# Side-chain swaps in a minibinder for a Slackia DUF5343 protein

The binder covers a mostly helical surface of the DUF5343 domain-containing protein from Slackia. Helices and an adjoining loop midway along the target chain form one part of the site, and a region near the C-terminus forms another. Both mix hydrophobic side chains with polar and charged ones.

Target sequence: MNSSCNFFLSEKIALAACRAINKNPEVPLEKENLVKLQHGNISKENAQKNINTLKKLGILDETGLPTDLGRNWANEITRKDATAIIVQTSFPSGTIQASSLPSNDFVAWIAKNANTTKSVAEKSVTTFRILMRICEPETPKKESCRHRSPQKKSTFSEMSDQCVMRVPITANEEQIRTIAKTALELNIPVEFF

Starting minibinder, 63 residues: GYESADLSNGYRVTVYYNKDDPSVITALMISKKPGPFVRYKNLPPEEREEVKAAGRRLLKKLQ

Here is the predicted structure of the unmutated complex.
């Protein structure tokens, strides 16, 4: 229970992990690899915390080997799809919806729903935001680059279109479970909008 | 959480679900191991029935 939403991930390490996994997708990723990739600018302790987080997110298995999810997360083309799965699997149910709350309310929501402290929830929200940020490449906008106000796009609705059964907005949790079960039993992809 | 089934045609079907509430299915994904996820609509038609059958088995196993 203590680790359901206890994540420590930095953006630089996440990107380094993506590169390492892409280069050697069949080789375990270990803290020594991250320390080497950061030219020693990260301690072994912090590197281990990041490895542990990648395992908790399902990107690495318990031995450090990239999973199918992890390999797809490391690949820039499939990263958005993999990220949607990661956050919906590893964060409390409803986290994506809750992420639209003001920052303090979102942190409180995570602390409550993951049954953890405010401090841990803050770090997990930071990890969530890093995951969401790196799956969206920096928009190359040239006209107003002095203002540094990048156009942002919602990634959540696009994630829901990928490889899963579509359900109506009004569906509750019980309806979603029943629909998934029924669609497979009908031998055809049946989707509701 | 996830459950996988490896198929004789080289594909793998995985059902992902929320760690805290396994009744919340987050994705049904198809990969050609160890390759990228592929879309159901992009499968050759002859592979689709095995994928559907694997998906049904995985959902029954989760119950």
């Amino acid at each position: 229970m203590n680790s359901s939403c206890n994540f420590f991930l930095s953006e630089k390490i996440a990107l380094a992990a993506c590169r390492a996994i892409n280069k050697n997708p069949e080789v375990p990723l270990e803290k020594e690899n991250l320390v080497k990739l950061q030219h020693g600018n990260i301690s072994k302790e912090n590197a281990q915390k990041n490895i542990n987080t990648l395992k908790k997110l399902g990107i690495l298995d318990e031995t450090g080997l990239p999973t199918d999810l992890g390999r797809n997360w490391a690949n820039e083309i499939t990263r958005k799809d993999a990220t949607a799965i990661i956050v919906q699997t590893s964060f409390p149910s409803g986290t994506i919806q809750a992420s639209s709350l003001p920052s303090n309310d979102f942190v409180a929501w995570i602390a409550k729903n993951a049954n953890t402290t405010k401090s841990v929830a803050e770090k997990s929200v930071t990890t969530f935001r890093i995951l969401m940020r790196i799956c969206e490449p920096e928009t190359p906008k040239k006209e107003s680059c002095r203002h540094r106000s990048p156009q942002k796009k919602s990634t959540f609705s696009e994630m829901s279109d990928q490889c899963v059964m579509r359900v109506p907005i009004t569906a509750n949790e019980e309806q979603i479970r029943t629909i998934a079960k029924t669609a497979l039993e009908l031998n055809i992809p049946v989707e509701f909008f | 959480g996830y459950e996988s089934a490896d198929l004789s045609n080289g594909y793998r079907v995985t059902v992902y679900y929320n760690k805290d509430d396994p009744s919340v299915i987050t994705a049904l994904m198809i990969s050609k191991k160890p390759g990228p996820f592929v879309r159901y609509k992009n499968l050759p038609p002859e592979e689709r029935e095995e994928v559907k059958a694997a998906g049904r088995r995985l959902l029954k196993k989760l119950q």

All structures and binding outcomes here are computed predictions, and none is an experimental measurement. Each variant is compared with the working design, the best one up to that point.

## Asn18Arg and Leu28Ile

Together, Asn18Arg and Leu28Ile make the starting design more likely to bind, by the model. In a binder loop, Arg18 keeps the asparagine's hydrogen bonds to the backbone of target Gln88 and Phe91 but loses its packing against Ser93. Position 28, in the third strand, goes from marginal contact to nothing steady. The binder shifts, and its Phe37 gains target Ala82 while its Lys19 and Ser31 lose hydrogen bonds. Neither swap can be credited alone, and both carry forward.

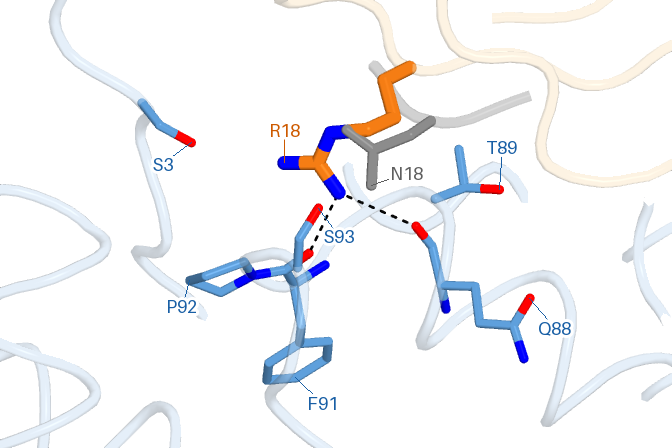
Asn18Arg, with the old side chain in gray, the new in orange, and target residues including Gln88, Phe91 and Ser93 in blue. Only one of the repeated predictions is pictured each time, with dashes for its possible hydrogen bonds; the text counts only contacts that most of the models share.

## Pro34Lys

Pro34Lys raises the predicted likelihood of binding. The loop proline has no stable partner in the working design, whereas lysine lies against target Glu26 and Arg71 and forms a salt bridge with Glu26. Its reach and positive charge probably explain the gain. Lys34 joins the working design.

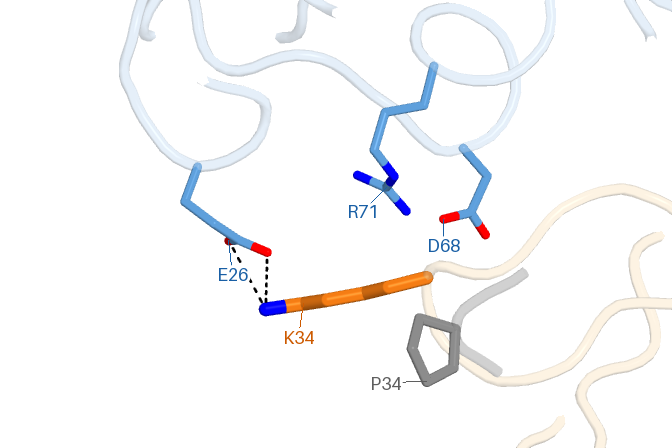
Pro34Lys beside target Glu26, Asp68 and Arg71.

## Thr26Tyr and Tyr40Gln

With Thr26Tyr and Tyr40Gln, the model finds binding far less likely. Thr26, in the third strand, rests on target Gln88 and hydrogen-bonds to Thr89. Tyrosine bonds to the Gln88 backbone instead and reaches target Phe192, while binder Gln40 gains a loop contact with target Pro189. In the shifted pose, binder Arg18 trades both backbone bonds for a salt bridge with target Glu173. That trade may be costly, but this variant cannot separate the swaps.

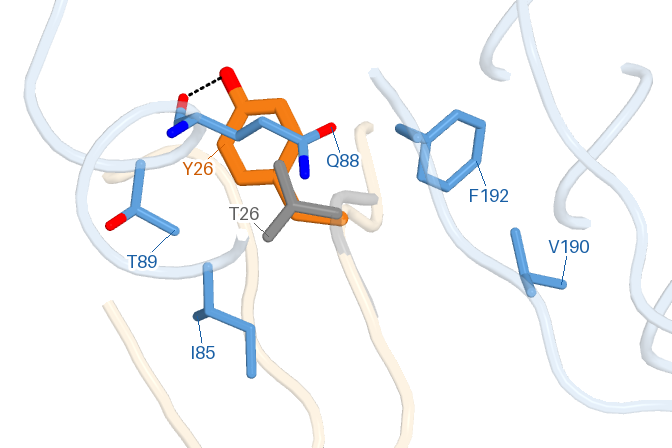
Thr26Tyr among target Gln88, Thr89 and Phe192.

## Thr26Asn and Ala27His

The variant carrying Thr26Asn and Ala27His is less likely to bind, by the model. Asn26 touches target Gln88 and Thr89 without threonine's hydrogen bond. Next along the binder strand, His27 keeps alanine's contact with target Ile85 and adds a hydrogen bond to Gln88. Extra polarity or bulk beside Ile85 may be unwelcome, though either swap could be responsible.

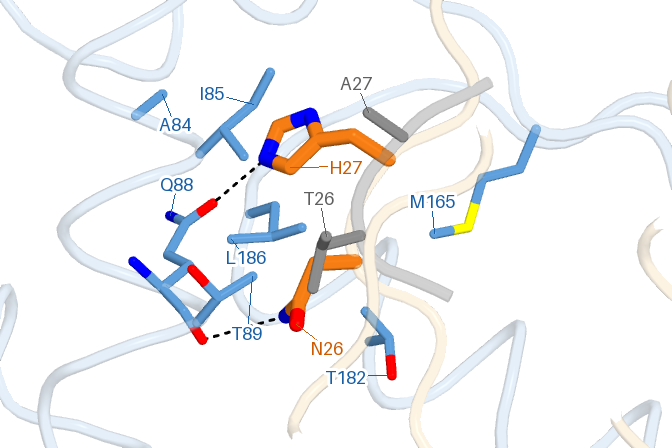
Thr26Asn and Ala27His near target Ile85, Gln88 and Thr89.

## Thr26Tyr

On its own, Thr26Tyr lowers the modelled likelihood of binding. The hydrogen bond to target Thr89 again gives way to one with the Gln88 backbone, and binder Arg18 loses its bond to target Phe91. The large ring seems to displace the neighboring loop. The drop is smaller than with Tyr40Gln included, suggesting that swap adds harm in the pair.

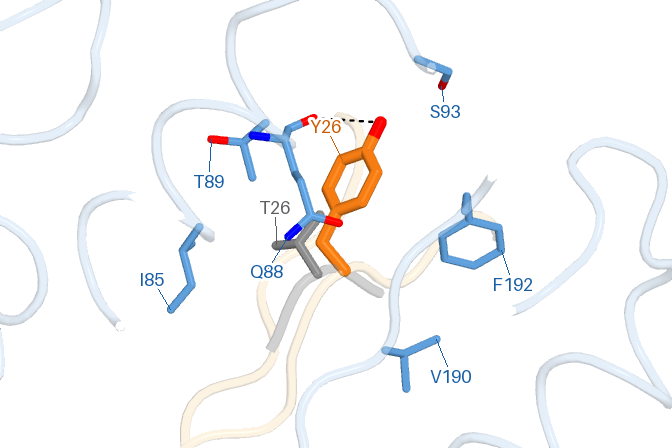
Thr26Tyr with target Ile85, Gln88, Thr89 and Ser93.

## Arg39Asn

Arg39Asn leaves the predicted chance of binding about the same. The loop arginine only grazes target Asp81 and Gln162, and asparagine makes no lasting contact, so there appears to be little to lose. The working design keeps Arg39.

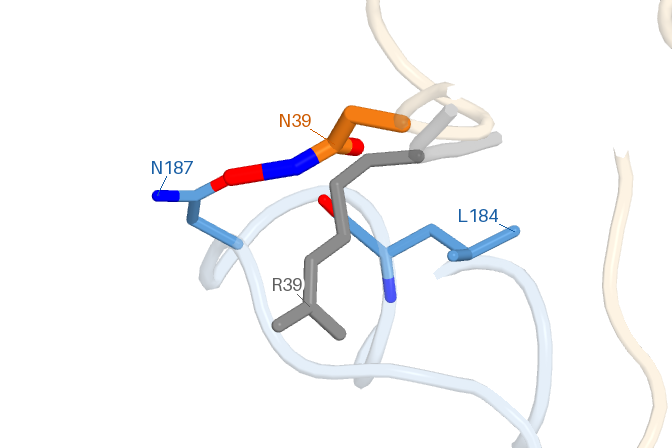
Arg39Asn near target Leu184 and Asn187, with the old binder overlaid on the new pose.

## Arg18Met

By the model, Arg18Met makes binding less likely. Arginine hydrogen-bonds to the backbone of target Gln88 and Phe91 and leans on Pro92, while methionine merely brushes this stretch. Binder Lys34 also loses its packing against target Glu26. Methionine's side chain has length but no hydrogen-bond donor, which plausibly accounts for the loss.

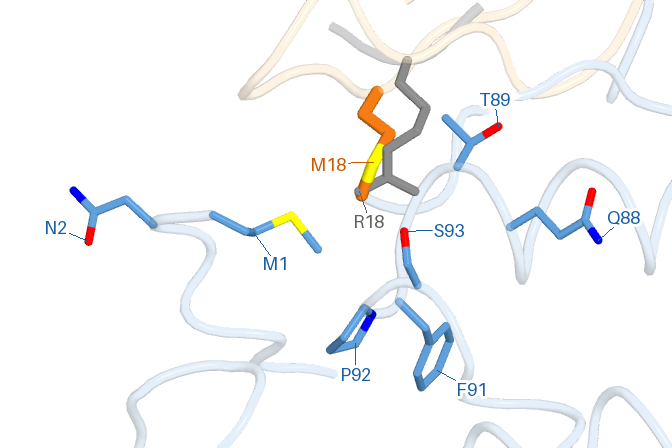
Arg18Met beside target Gln88, Phe91 and Pro92.

## Val24Lys and Leu59Phe

Val24Lys with Leu59Phe is about as likely to bind as the working design, by the model. Loop position 24 has no consistent target contact with either side chain. In the binder helix, Leu59 sits against target Leu184, whereas phenylalanine only skims Ala180 and Leu184. Neither swap is kept.

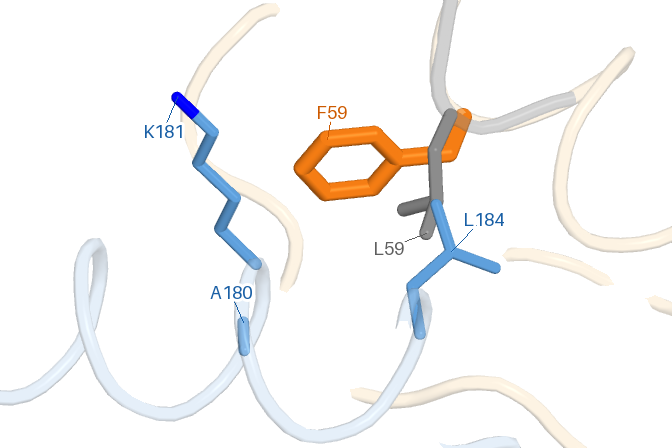
Leu59Phe facing target Ala180, Lys181 and Leu184.

## Arg39Leu

Binding is predicted to be less likely with Arg39Leu. Faint contacts with target Asp81 and Gln162 give way to an equally faint one with Glu191. Since asparagine is tolerated here, losing the charge is an unlikely cause, and the contacts leave the result unexplained.

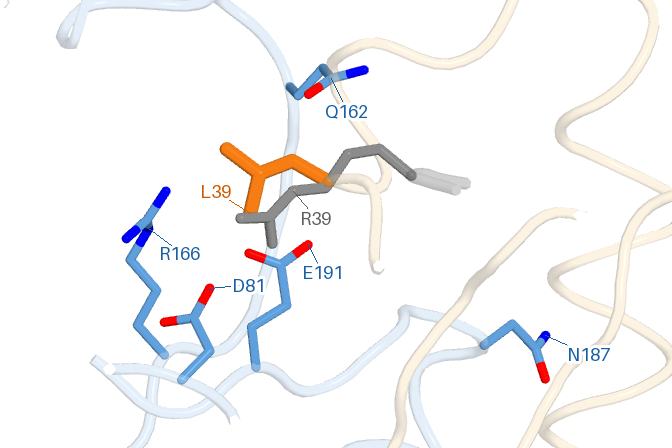
Arg39Leu among target Asp81, Gln162 and Glu191.

## Tyr16Val

Tyr16Val makes the design far less likely to bind, by the model. From the second strand, tyrosine lies against target Leu69 and Ile85, while valine meets only Thr89. The binder shifts, its Met29 reaching target Leu69 and its Arg12 losing packing against target Asp68. Valine is probably too short to cover the hydrophobic patch beneath the ring.

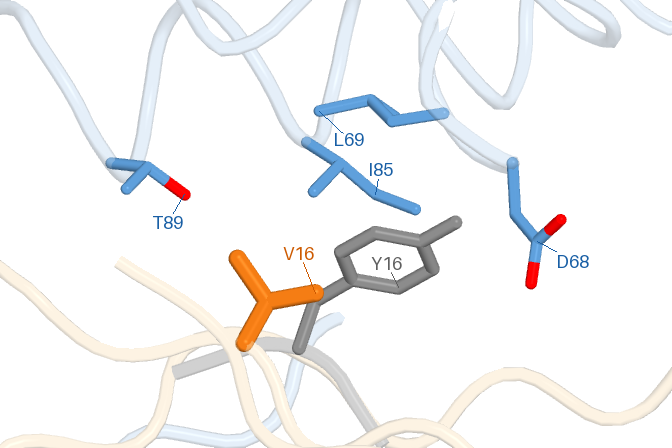
Tyr16Val with target Asp68, Leu69, Ile85 and Thr89.

## Tyr16Glu and Arg18Met

The model rates the combination of Tyr16Glu and Arg18Met far less likely to bind. It cannot place this binder reliably, so the new contacts are unknown. Presumably a charge facing target Leu69 and Ile85 compounds the loss of arginine's hydrogen bonds.

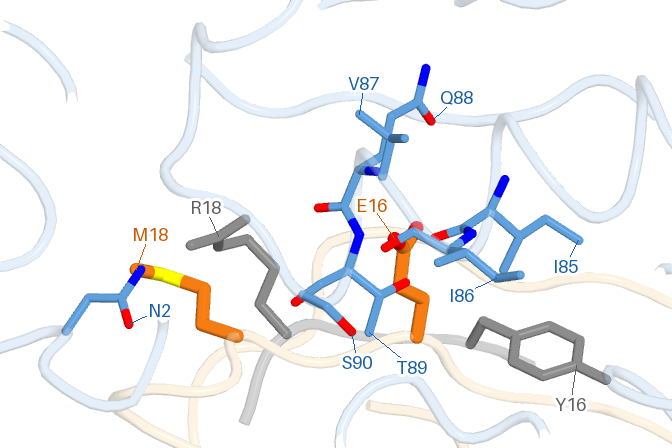
Tyr16Glu and Arg18Met overlaid on the earlier design's pose, near target Ile85, Gln88 and Thr89.

## Met29Ala

After Met29Ala, the computed likelihood of binding is essentially unchanged. The third-strand methionine touches target Ile85, and alanine has no steady partner. That contact may be dispensable because other binder residues also cover Ile85. Met29 stays.

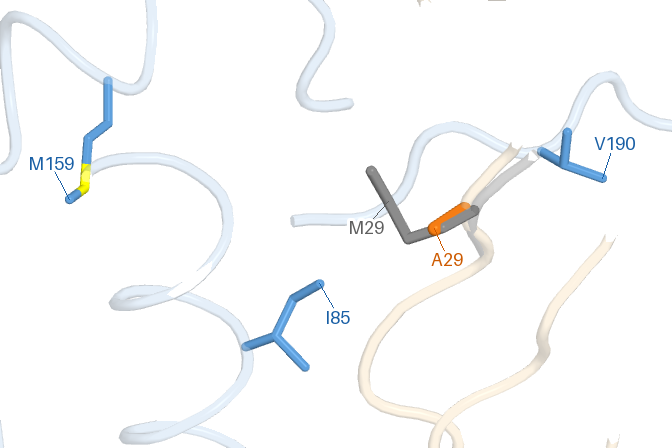
Met29Ala near target Ile85, Met159 and Val190.

## Thr26Val

Thr26Val gives a variant that is more likely to bind, by the model. Valine gives up the hydrogen bond to target Thr89 but fits against Ile85, Gln88 and Thr89. It has threonine's compact, branched shape with a methyl in place of the hydroxyl. Taken with the tyrosine and asparagine variants, this suggests that snug nonpolar packing matters more here than hydrogen bonding. Val26 carries forward.

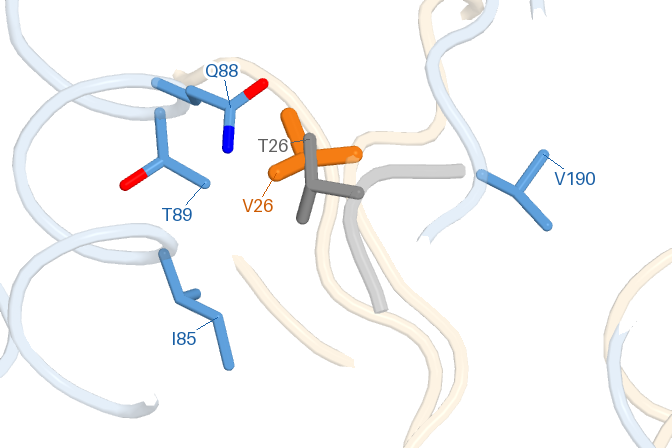
Thr26Val beside target Ile85, Gln88 and Thr89.

## Arg18Leu and Arg39Gln

Pairing Arg18Leu with Arg39Gln reduces the predicted chance of binding. Leu18 loses the bonds to the backbone of target Gln88 and Phe91 and makes only glancing contacts. Gln39 loses the contact that arginine now has with target Asn187. The result echoes Arg18Met, although the two swaps are not separated.

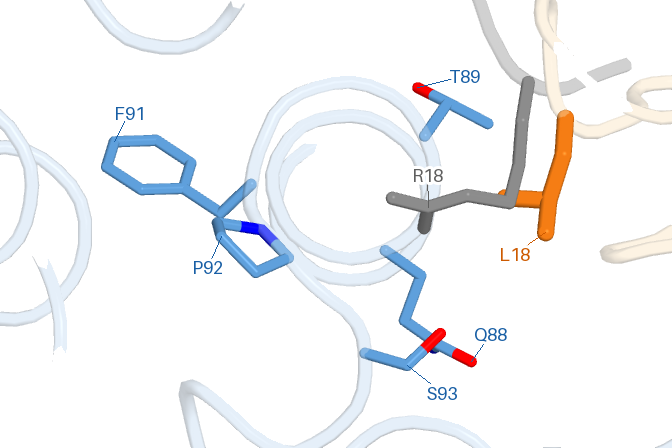
Arg18Leu with target Gln88, Phe91, Pro92 and Ser93.

## Arg56Glu and Leu59Met

Arg56Glu and Leu59Met together leave binding about equally likely in the model. Helix position 56 rests on target Arg177 with either charge, and glutamate forms no salt bridge. Met59 keeps target Ala180 and exchanges Ile176 for Phe192, apparently an even hydrophobic trade. Neither swap is retained.

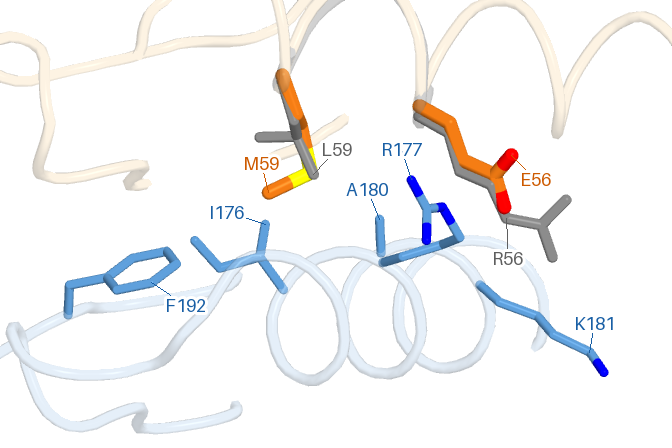
Arg56Glu and Leu59Met facing target Ile176, Arg177, Ala180 and Phe192.

## Tyr16Val and Lys52Met

With Tyr16Val and Lys52Met, binding is far less likely, by the model. Val16 loses target Leu69 and scarcely reaches Ile85 and Thr89. In the binder helix, Lys52 lies along target Lys181 and Leu184 and forms a salt bridge with Glu185, whereas methionine contacts Pro189 instead. Tyr16Val alone already produces a large drop, so the cost of Lys52Met is uncertain.

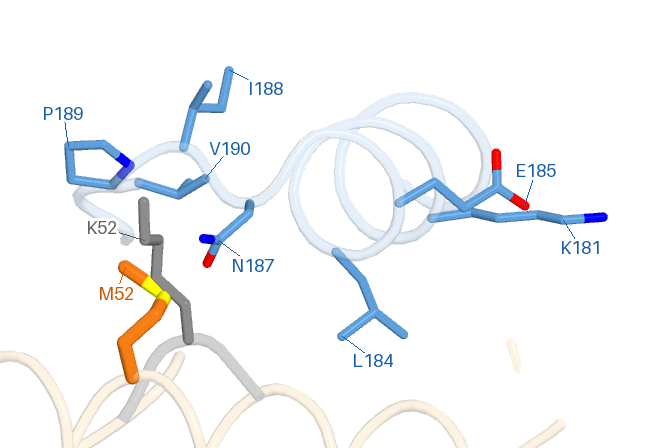
Lys52Met near target Lys181, Leu184, Glu185 and Pro189.

## The final design and what the target wants

The best design combines Asn18Arg, Thr26Val, Leu28Ile and Pro34Lys. By the model, it is far more likely to bind than the start, and its interface is predicted with confidence.

Final sequence: GYESADLSNGYRVTVYYRKDDPSVIVAIMISKKKGPFVRYKNLPPEEREEVKAAGRRLLKKLQ

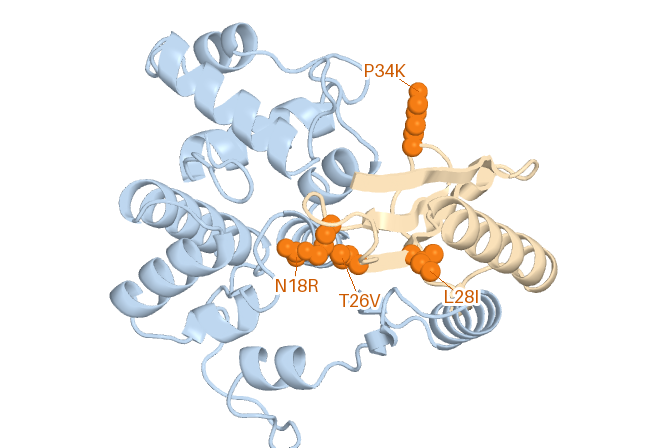
The final complex, with the target in pale blue, the binder in pale orange and side chains that differ from the start as orange spheres.

The predictions favor hydrophobic cover for target Leu69 and Ile85, with tyrosine at binder position 16 and a compact nonpolar side chain such as valine at 26. Around this patch, they favor arginine at 18, bonding to the backbone of target Gln88 and Phe91, and lysine at 34, pairing with target Glu26. Binder Ile28, Lys52 and Leu59 meet the target helix around Ala180 and Leu184, though no variant isolates their contributions. Binder positions 24, 29, 56 and 59 tolerate the swaps tried.

The predictions argue against a small or acidic residue at binder position 16, a nonpolar one at 18, a bulky ring at 26 and leucine at 39.